The starting design was a 69-residue minibinder that laid two helices against a polymerase nucleotidyl transferase domain-containing protein from Cytophagales.

Target sequence: MKKISKRLFLKQVKESILAIDPEAEVYLFGSRARGDYRRNSDWDFLVLTDKTLDQKLEYAIWDTFTELELASEQIINPIVHEKREWVKRPASPLYGNISLDGRPI

Starting design: MKKRKKGGKPTPATKKLIKKLKKIYIKLMETYVDVKIHLYTSPSPELREVYKEMRKSVPELLKVIRDLQ

Folding the sequences together gives this model.
């Protein structure tokens, strides 16, 4: 299993996403943000893009996360939204939790 | 599936397989995340079991792809 520091991993995630969309906002949420994770816990990221999220862009983002997983041996759960749609999001337990524990990276 | 390749560059046939496996992996992960989101709002014991099985499969498929590269 490849060892990587949290700080370096988060930097790599952000740089990789910004290479696709320099204006993207990326947040870490879930147990890795709260600190109550287990050793094998997934990494939960929210990606907010100013671009239209068509299939091509969505695939590029997923492909990028797959490459990060292959390099780090970590499992990443991305949630990807257009920023303008995210601000209109309906109330839900998931979105409430992201609002409370999400941290910009 | 036979694992005869160790080290070195993948063959063209292996590169094609890696491409296919990555496409399957991305679909698996998209679905896995959707299932996780759905369970937040509509808990289901049946879907929860599917989620657990997907979670077991995710690192195994990732490892296979990594080993083939």
């Amino acid at each position: 299993m490849k060892k990587i520091s949290k700080r370096l991993f988060l930097k790599q995630v952000k740089e990789s996403i910004l290479a696709i969309d320099p204006e993207a906002e990326v947040y870490l949420f879930g147990s890795r943000a709260r600190g109550d994770y287990r050793r094998n816990s997934d990494w939960d990221f929210l990606v907010l893009t100013d671009k239209t999220l068509d299939q091509k862009l969505e695939y590029a983002i997923w492909d990028t996360f797959t490459e990060l997983e292959l390099a780090s041996e970590q499992i990443i759960n991305p949630i990807v939204h257009e920023k303008r749609e995210w601000v209109k999001r309906p109330a839900s337990p998931l979105y409430g939790n992201i609002s409370l524990d999400g941290r910009p990276i | 599936m036979k694992k005869r390749k160790k080290g070195g560059k993948p063959t063209p046939a292996t590169k094609k397989l890696i491409k296919k496996l990555k496409k399957i992996y991305i679909k698996l992960m998209e679905t896995y995340v959707d299932v996780k989101i759905h369970l937040y709002t509509s808990p289901s014991p049946e879907l929860r079991e599917v989620y657990k099985e997907m979670r077991k499969s995710v690192p195994e498929l990732l490892k296979v792809i990594r080993d083939l590269q």

The binder's first helix gathered Ile26, Met29, Glu30 and Val33 around the target's Trp62. At one end of this cluster, binder Tyr25 met target Thr66 and Glu69; at the other, binder Ile37 and Tyr40 rested on target Leu94. The second helix covered target Leu70 and Ile75, and basic side chains on both helices paired with the target's acidic ones. All structures and outcomes described here were computed from models of the interface, and none was measured.

## Positions 29, 32 and 66

Together, M29L, Y32N and R66V were predicted to destabilize the complex severely. Binder Met29 had lain against target Trp62, Tyr32 had hydrogen-bonded to target Asp42, and Arg66 had formed a salt bridge with target Glu73. The variant could not be placed reliably, and no single replacement could be blamed.

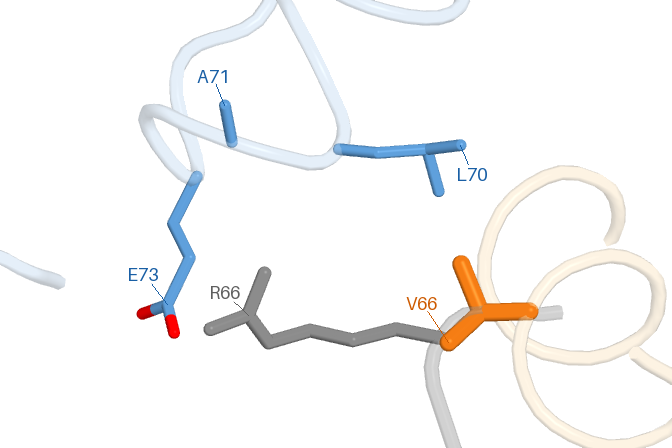
R66V near target Leu70, Ala71 and Glu73, with the old side chain gray, the new one orange and target residues blue. Each close-up shows one of several predicted models, with close polar atoms joined by dashes; the text counts only contacts that most of the models share.

## Position 62

L62G made the starting design far less likely to bind, by the model. Binder Leu62 had nestled against target Glu69 and Leu70; with glycine, no dependable arrangement emerged. Removing the side chain probably cost nonpolar packing and may have loosened the helix.

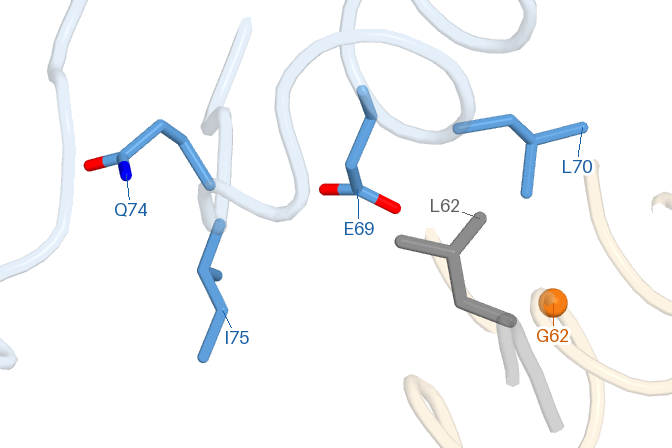
L62G beside target Glu69, Leu70 and Ile75.

## Positions 22, 55 and 66

For K22S, R55I and R66H, the prediction was a strongly destabilized complex. The original residues had formed salt bridges with target Glu67, Asp42 and Glu73, respectively. The new geometry was uncertain, but stripping positive charge from opposite an acidic surface was a plausible cause.

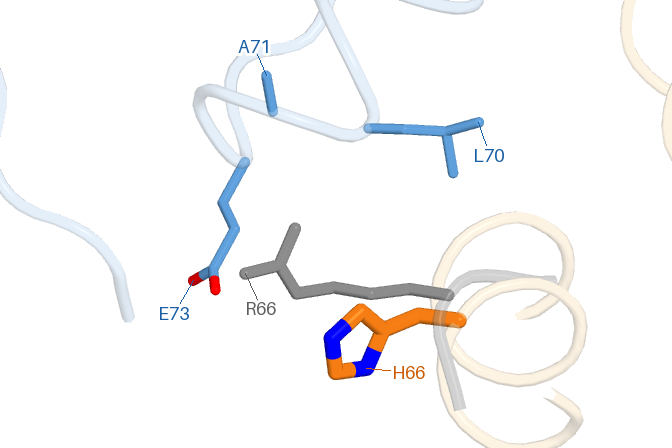
R66H overlaid on the earlier design's pose, near target Leu70 and Glu73.

## Positions 29, 30, 58 and 62

The variant carrying M29I, E30K, V58A and L62F was much less likely to bind, according to the model. It altered side chains facing target Trp62, Ile75 and Leu70 all at once. Without a trustworthy structure, contacts could not explain the loss, and the starting design remained the best design so far.

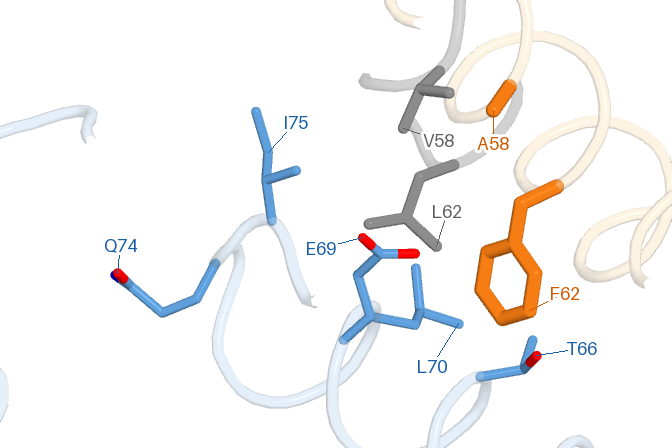
L62F and V58A near target Glu69, Leu70 and Ile75.

## Position 30

E30M was predicted to stabilize the complex. Binder Glu30 had touched target Trp62 while holding its negative charge close to target Glu58. Methionine packed against both, probably relieving the repulsion while offering the indole ring a flexible, nonpolar partner. This became the best design so far.

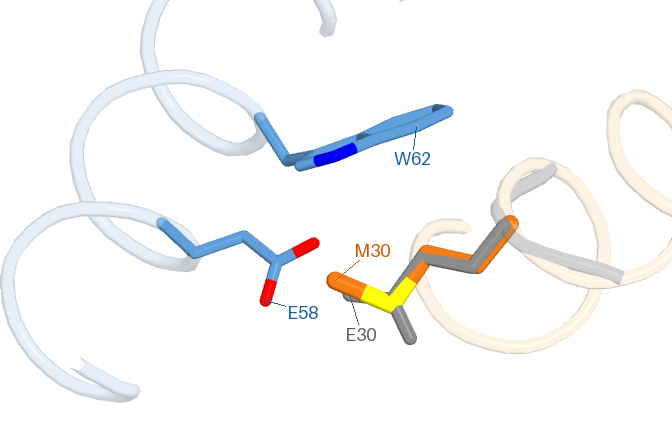
E30M beside target Glu58 and Trp62.

## Position 49

E49Q left the predicted stability essentially unchanged. Neither glutamate nor glutamine at this site in the binder's second helix made lasting contact with the target, and the replacement was not kept.

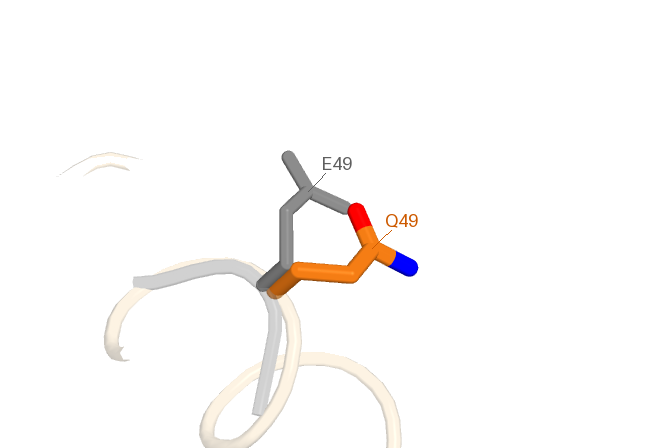
E49Q, with no target residue close enough to draw.

## Positions 25, 26, 36 and 65

Combining Y25K, I26V, K36F and I65Y was expected to destabilize the complex greatly. Binder Tyr25 had hydrogen-bonded to target Glu69, and Lys36 had paired with target Asp44, while the two isoleucines had leaned on target Trp62 and Leu70. The model found no convincing placement, leaving the individual effects unresolved.

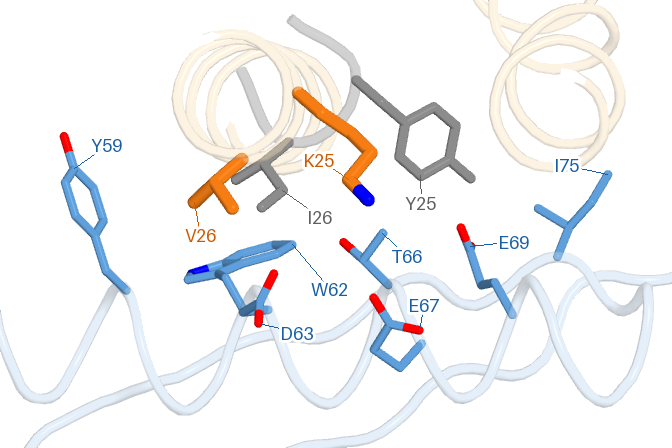
I26V and Y25K near target Tyr59, Trp62, Thr66 and Glu69.

## Positions 30, 37 and 59

With M30Y, I37V and P59V, the model found binding about as likely as before. Binder Tyr30 kept methionine's contacts with target Glu58 and Trp62. The shorter Val37 held target Leu94 but lost Ile79, while binder Val59 settled onto target Ile75, which proline had only grazed. Gains and losses may have cancelled, and nothing was carried forward.

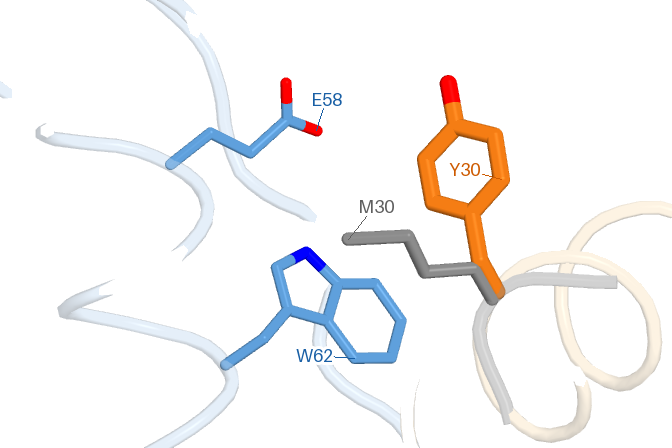
M30Y beside target Glu58 and Trp62.

## Positions 29, 36 and 58

M29W, K36E and V58Y were predicted to destabilize the complex sharply. Binder Trp29 actually reached further than methionine, adding target Phe65, Glu69, Pro78 and a hydrogen bond to the Ile76 backbone. However, binder Glu36 lost the salt bridge to target Asp44, Tyr58 scarcely met target Ile75, and binder Tyr25, Tyr32 and Val33 all gave up contacts. The bulky rings may have displaced their neighbors, and the reversed charge probably suited the acidic surface poorly.

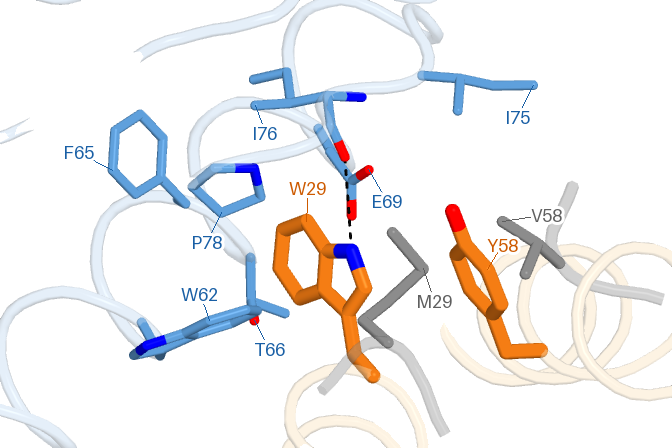
M29W and V58Y among target Trp62, Phe65, Glu69, Ile75 and Ile76.

## Positions 23, 29 and 40

After K23M, M29I and Y40M, binding was far less likely in the model. Binder Ile29 still touched target Trp62, and position 23 lost only a glancing contact with target Tyr59. Binder Met40 merely brushed target Pro93 and Leu94, where tyrosine had packed. These modest differences did not account for so large a decline.

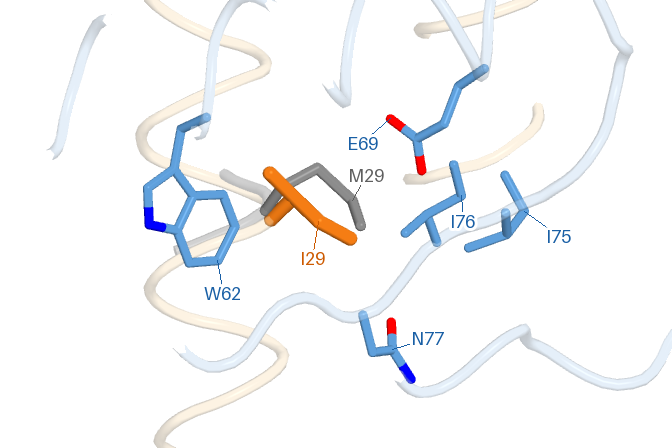
M29I near target Trp62, Glu69 and Ile76.

## Positions 29, 37, 41 and 66

The set M29K, I37L, T41A and R66K was predicted to stabilize the complex. Binder Lys29 preserved the packing on target Trp62 while adding a salt bridge to Glu69 and a hydrogen bond to the Ile76 backbone. Lysine suits such a mixed site because its hydrocarbon stem can lie along a ring while its charged tip reaches oxygen atoms.

Binder Leu37 retained target Ile79 and Leu94, Lys66 formed a salt bridge with target Glu73, and position 41 stayed out of contact. Binder Arg55 let go of target Asn40 and Asp42. Although Lys29 offered an attractive explanation, its share was not isolated. All four replacements entered the best design so far.

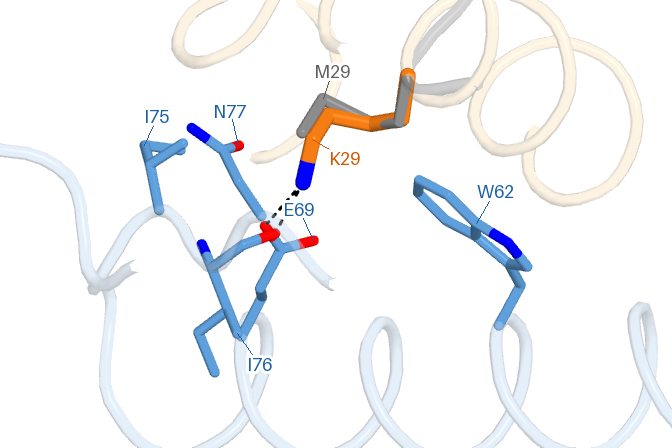
M29K near target Trp62, Glu69 and Ile76.

## Position 44

S44T made no appreciable difference to predicted binding and was set aside. This binder loop position had no persistent target partner with either side chain.

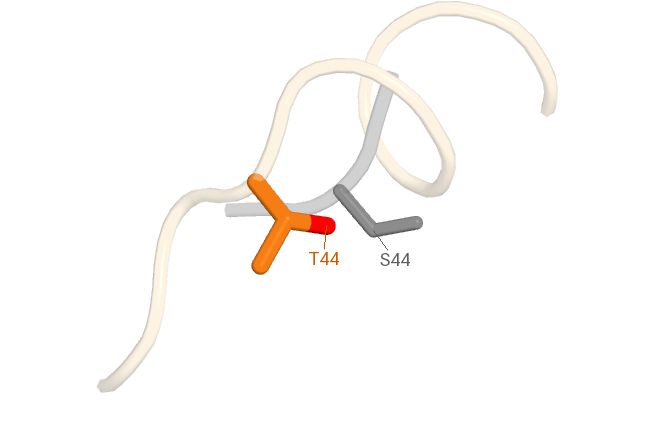
S44T, with no target residue within drawing range.

## Position 26

I26L was predicted neither to stabilize nor to destabilize the complex. Leucine maintained contact with target Tyr59 and Trp62 but not Asp63, suggesting that covering the aromatic rings mattered more. The binder kept Ile26.

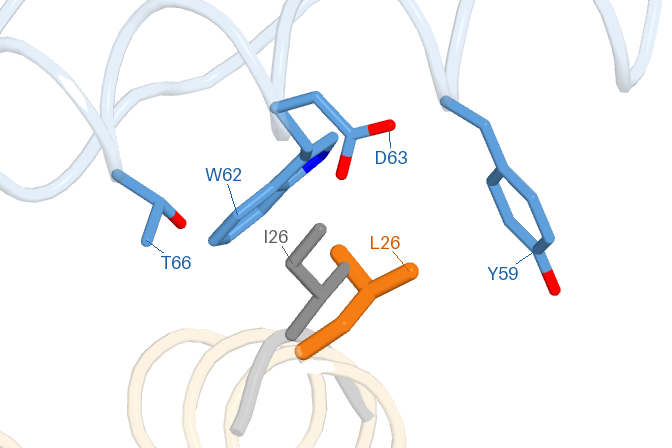
I26L beside target Tyr59, Trp62 and Asp63.

## Position 2

The K2A variant was about as likely to bind as the best design so far, by the model. Neither residue engaged the target from the binder's N-terminal loop, and lysine stayed.

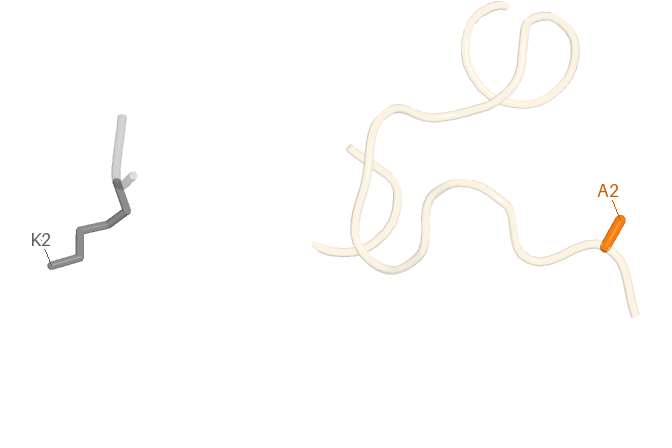
K2A, with the old binder overlaid on the new pose and no target residue nearby.

## Positions 2, 24, 27 and 44

K2A, I24E, K27P and S44T together had little effect on predicted stability and were not adopted. None of these positions steadily touched the target, before or after. Elsewhere, binder Arg55 regained target Asn40 and Asp42, while binder Tyr40 and Val58 slipped off target Leu94 and Ile75. Proline often disturbs a helix, but no net penalty appeared.

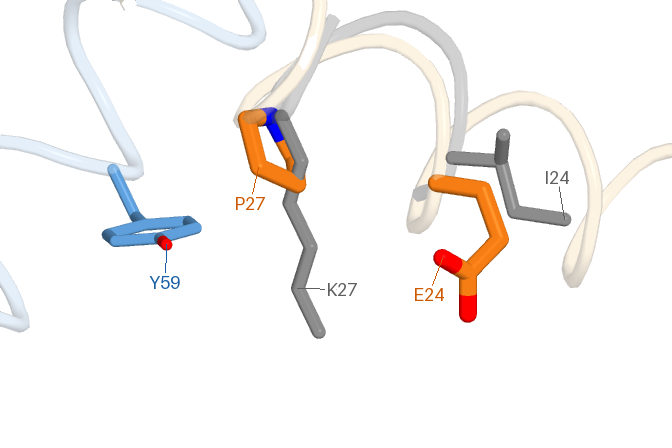
K27P and I24E near target Tyr59.

## Position 40

Y40T left the modelled likelihood of binding about level. Binder Tyr40 had rested on target Leu94 and hydrogen-bonded to Asn97, whereas threonine held neither. Those contacts therefore seemed dispensable in this design, although tyrosine was retained.

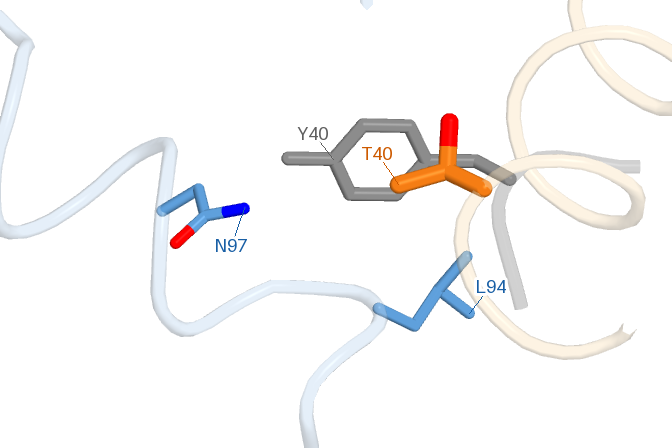
Y40T near target Leu94 and Asn97.

## Position 36

For K36L, the computed stability hardly moved. Binder Lys36 had formed salt bridges with target Asp42 and Asp44, while leucine only skimmed target Asn77. Such ion pairs may contribute little when water solvates the separate charges nearly as well. The replacement was dropped.

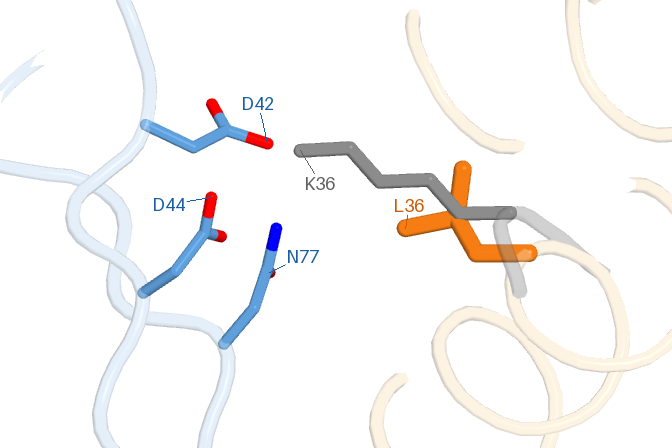
K36L near target Asp42, Asp44 and Asn77.

## Position 25

Y25Q was predicted to destabilize the complex severely. Binder Tyr25 had covered target Thr66 and Glu69 and hydrogen-bonded to the latter; glutamine hardly reached either. New polar links from binder Lys27 and Arg55 did not compensate. Because glutamine can also donate hydrogen bonds, the ring's shape and packing were probably what it lacked.

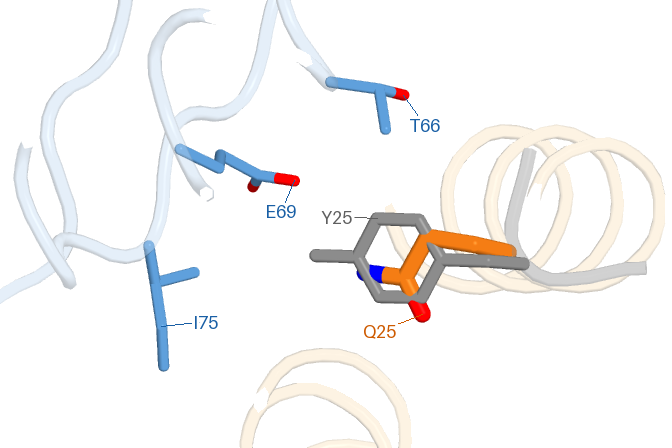
Y25Q beside target Thr66, Glu69 and Ile75.

## Positions 25, 57 and 59

Y25H, S57D and P59V made the design more likely to bind, by the model, and all were kept. Binder His25 preserved the packing on target Thr66 and the hydrogen bond to Glu69, consistent with a preference for a polar ring. Binder Val59 pressed on target Ile75 more fully than proline had, while position 57 remained out of contact. Target Asp42 lost its salt bridge with binder Lys36 but gained binder Tyr51 and Arg55 as partners. The improvement could not be assigned to any one replacement.

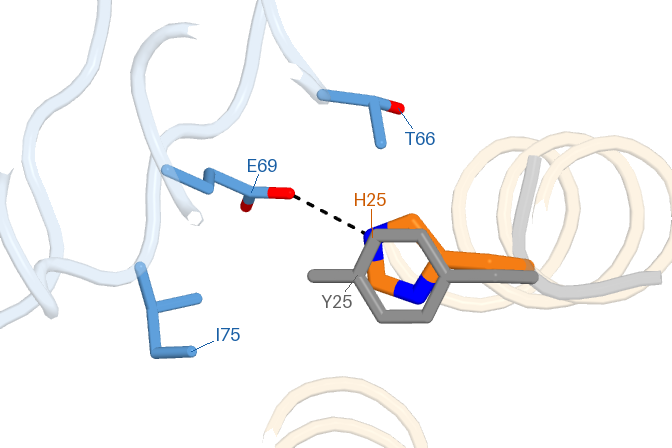
Y25H beside target Thr66, Glu69 and Ile75.

## What the predictions favored

That last variant was the best overall, and was far more likely to bind than the starting design, by the model. It carried Y25H, M29K, E30M, I37L, T41A, S57D, P59V and R66K.

Final design: MKKRKKGGKPTPATKKLIKKLKKIHIKLKMTYVDVKLHLYASPSPELREVYKEMRKDVVELLKVIKDLQ

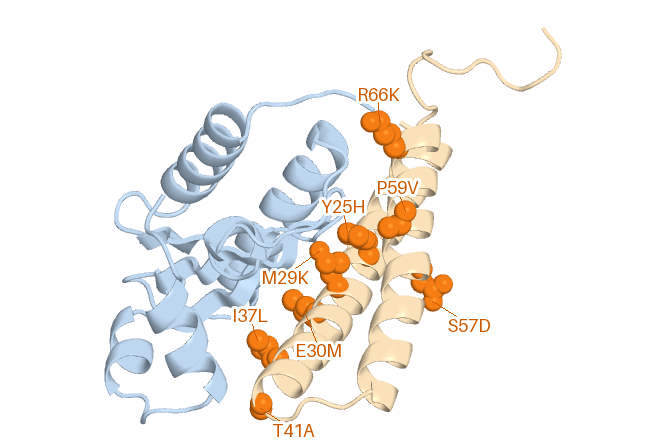
The final complex, with the target pale blue, the binder pale orange and side chains that differ from the start as orange spheres.

The predictions favored nonpolar packing bordered by positive charge. Single replacements gave the clearest guidance: a ring able to hydrogen-bond at binder position 25, facing target Thr66 and Glu69; an uncharged packing residue at position 30, beside target Glu58 and Trp62; and a substantial side chain such as leucine at position 62, against target Leu70.

Less direct evidence supported aliphatic binder residues at 26 and 33 around target Trp62, at 37 against target Leu94, and at 58 and 59 over target Ile75. It also supported lysine at 29, spanning target Trp62 and Glu69, and basic residues at 22, 55 and 66, opposite target Glu67, Asp42 and Glu73. Binder positions 36 and 40 each tolerated losing their contacts, and changes confined to sites outside the interface achieved little.

The predictions argued against an acid at binder position 30, glutamine at 25 and glycine at 62. More tentatively, they disfavored removing several basic residues together or crowding bulky rings into positions 29 and 58.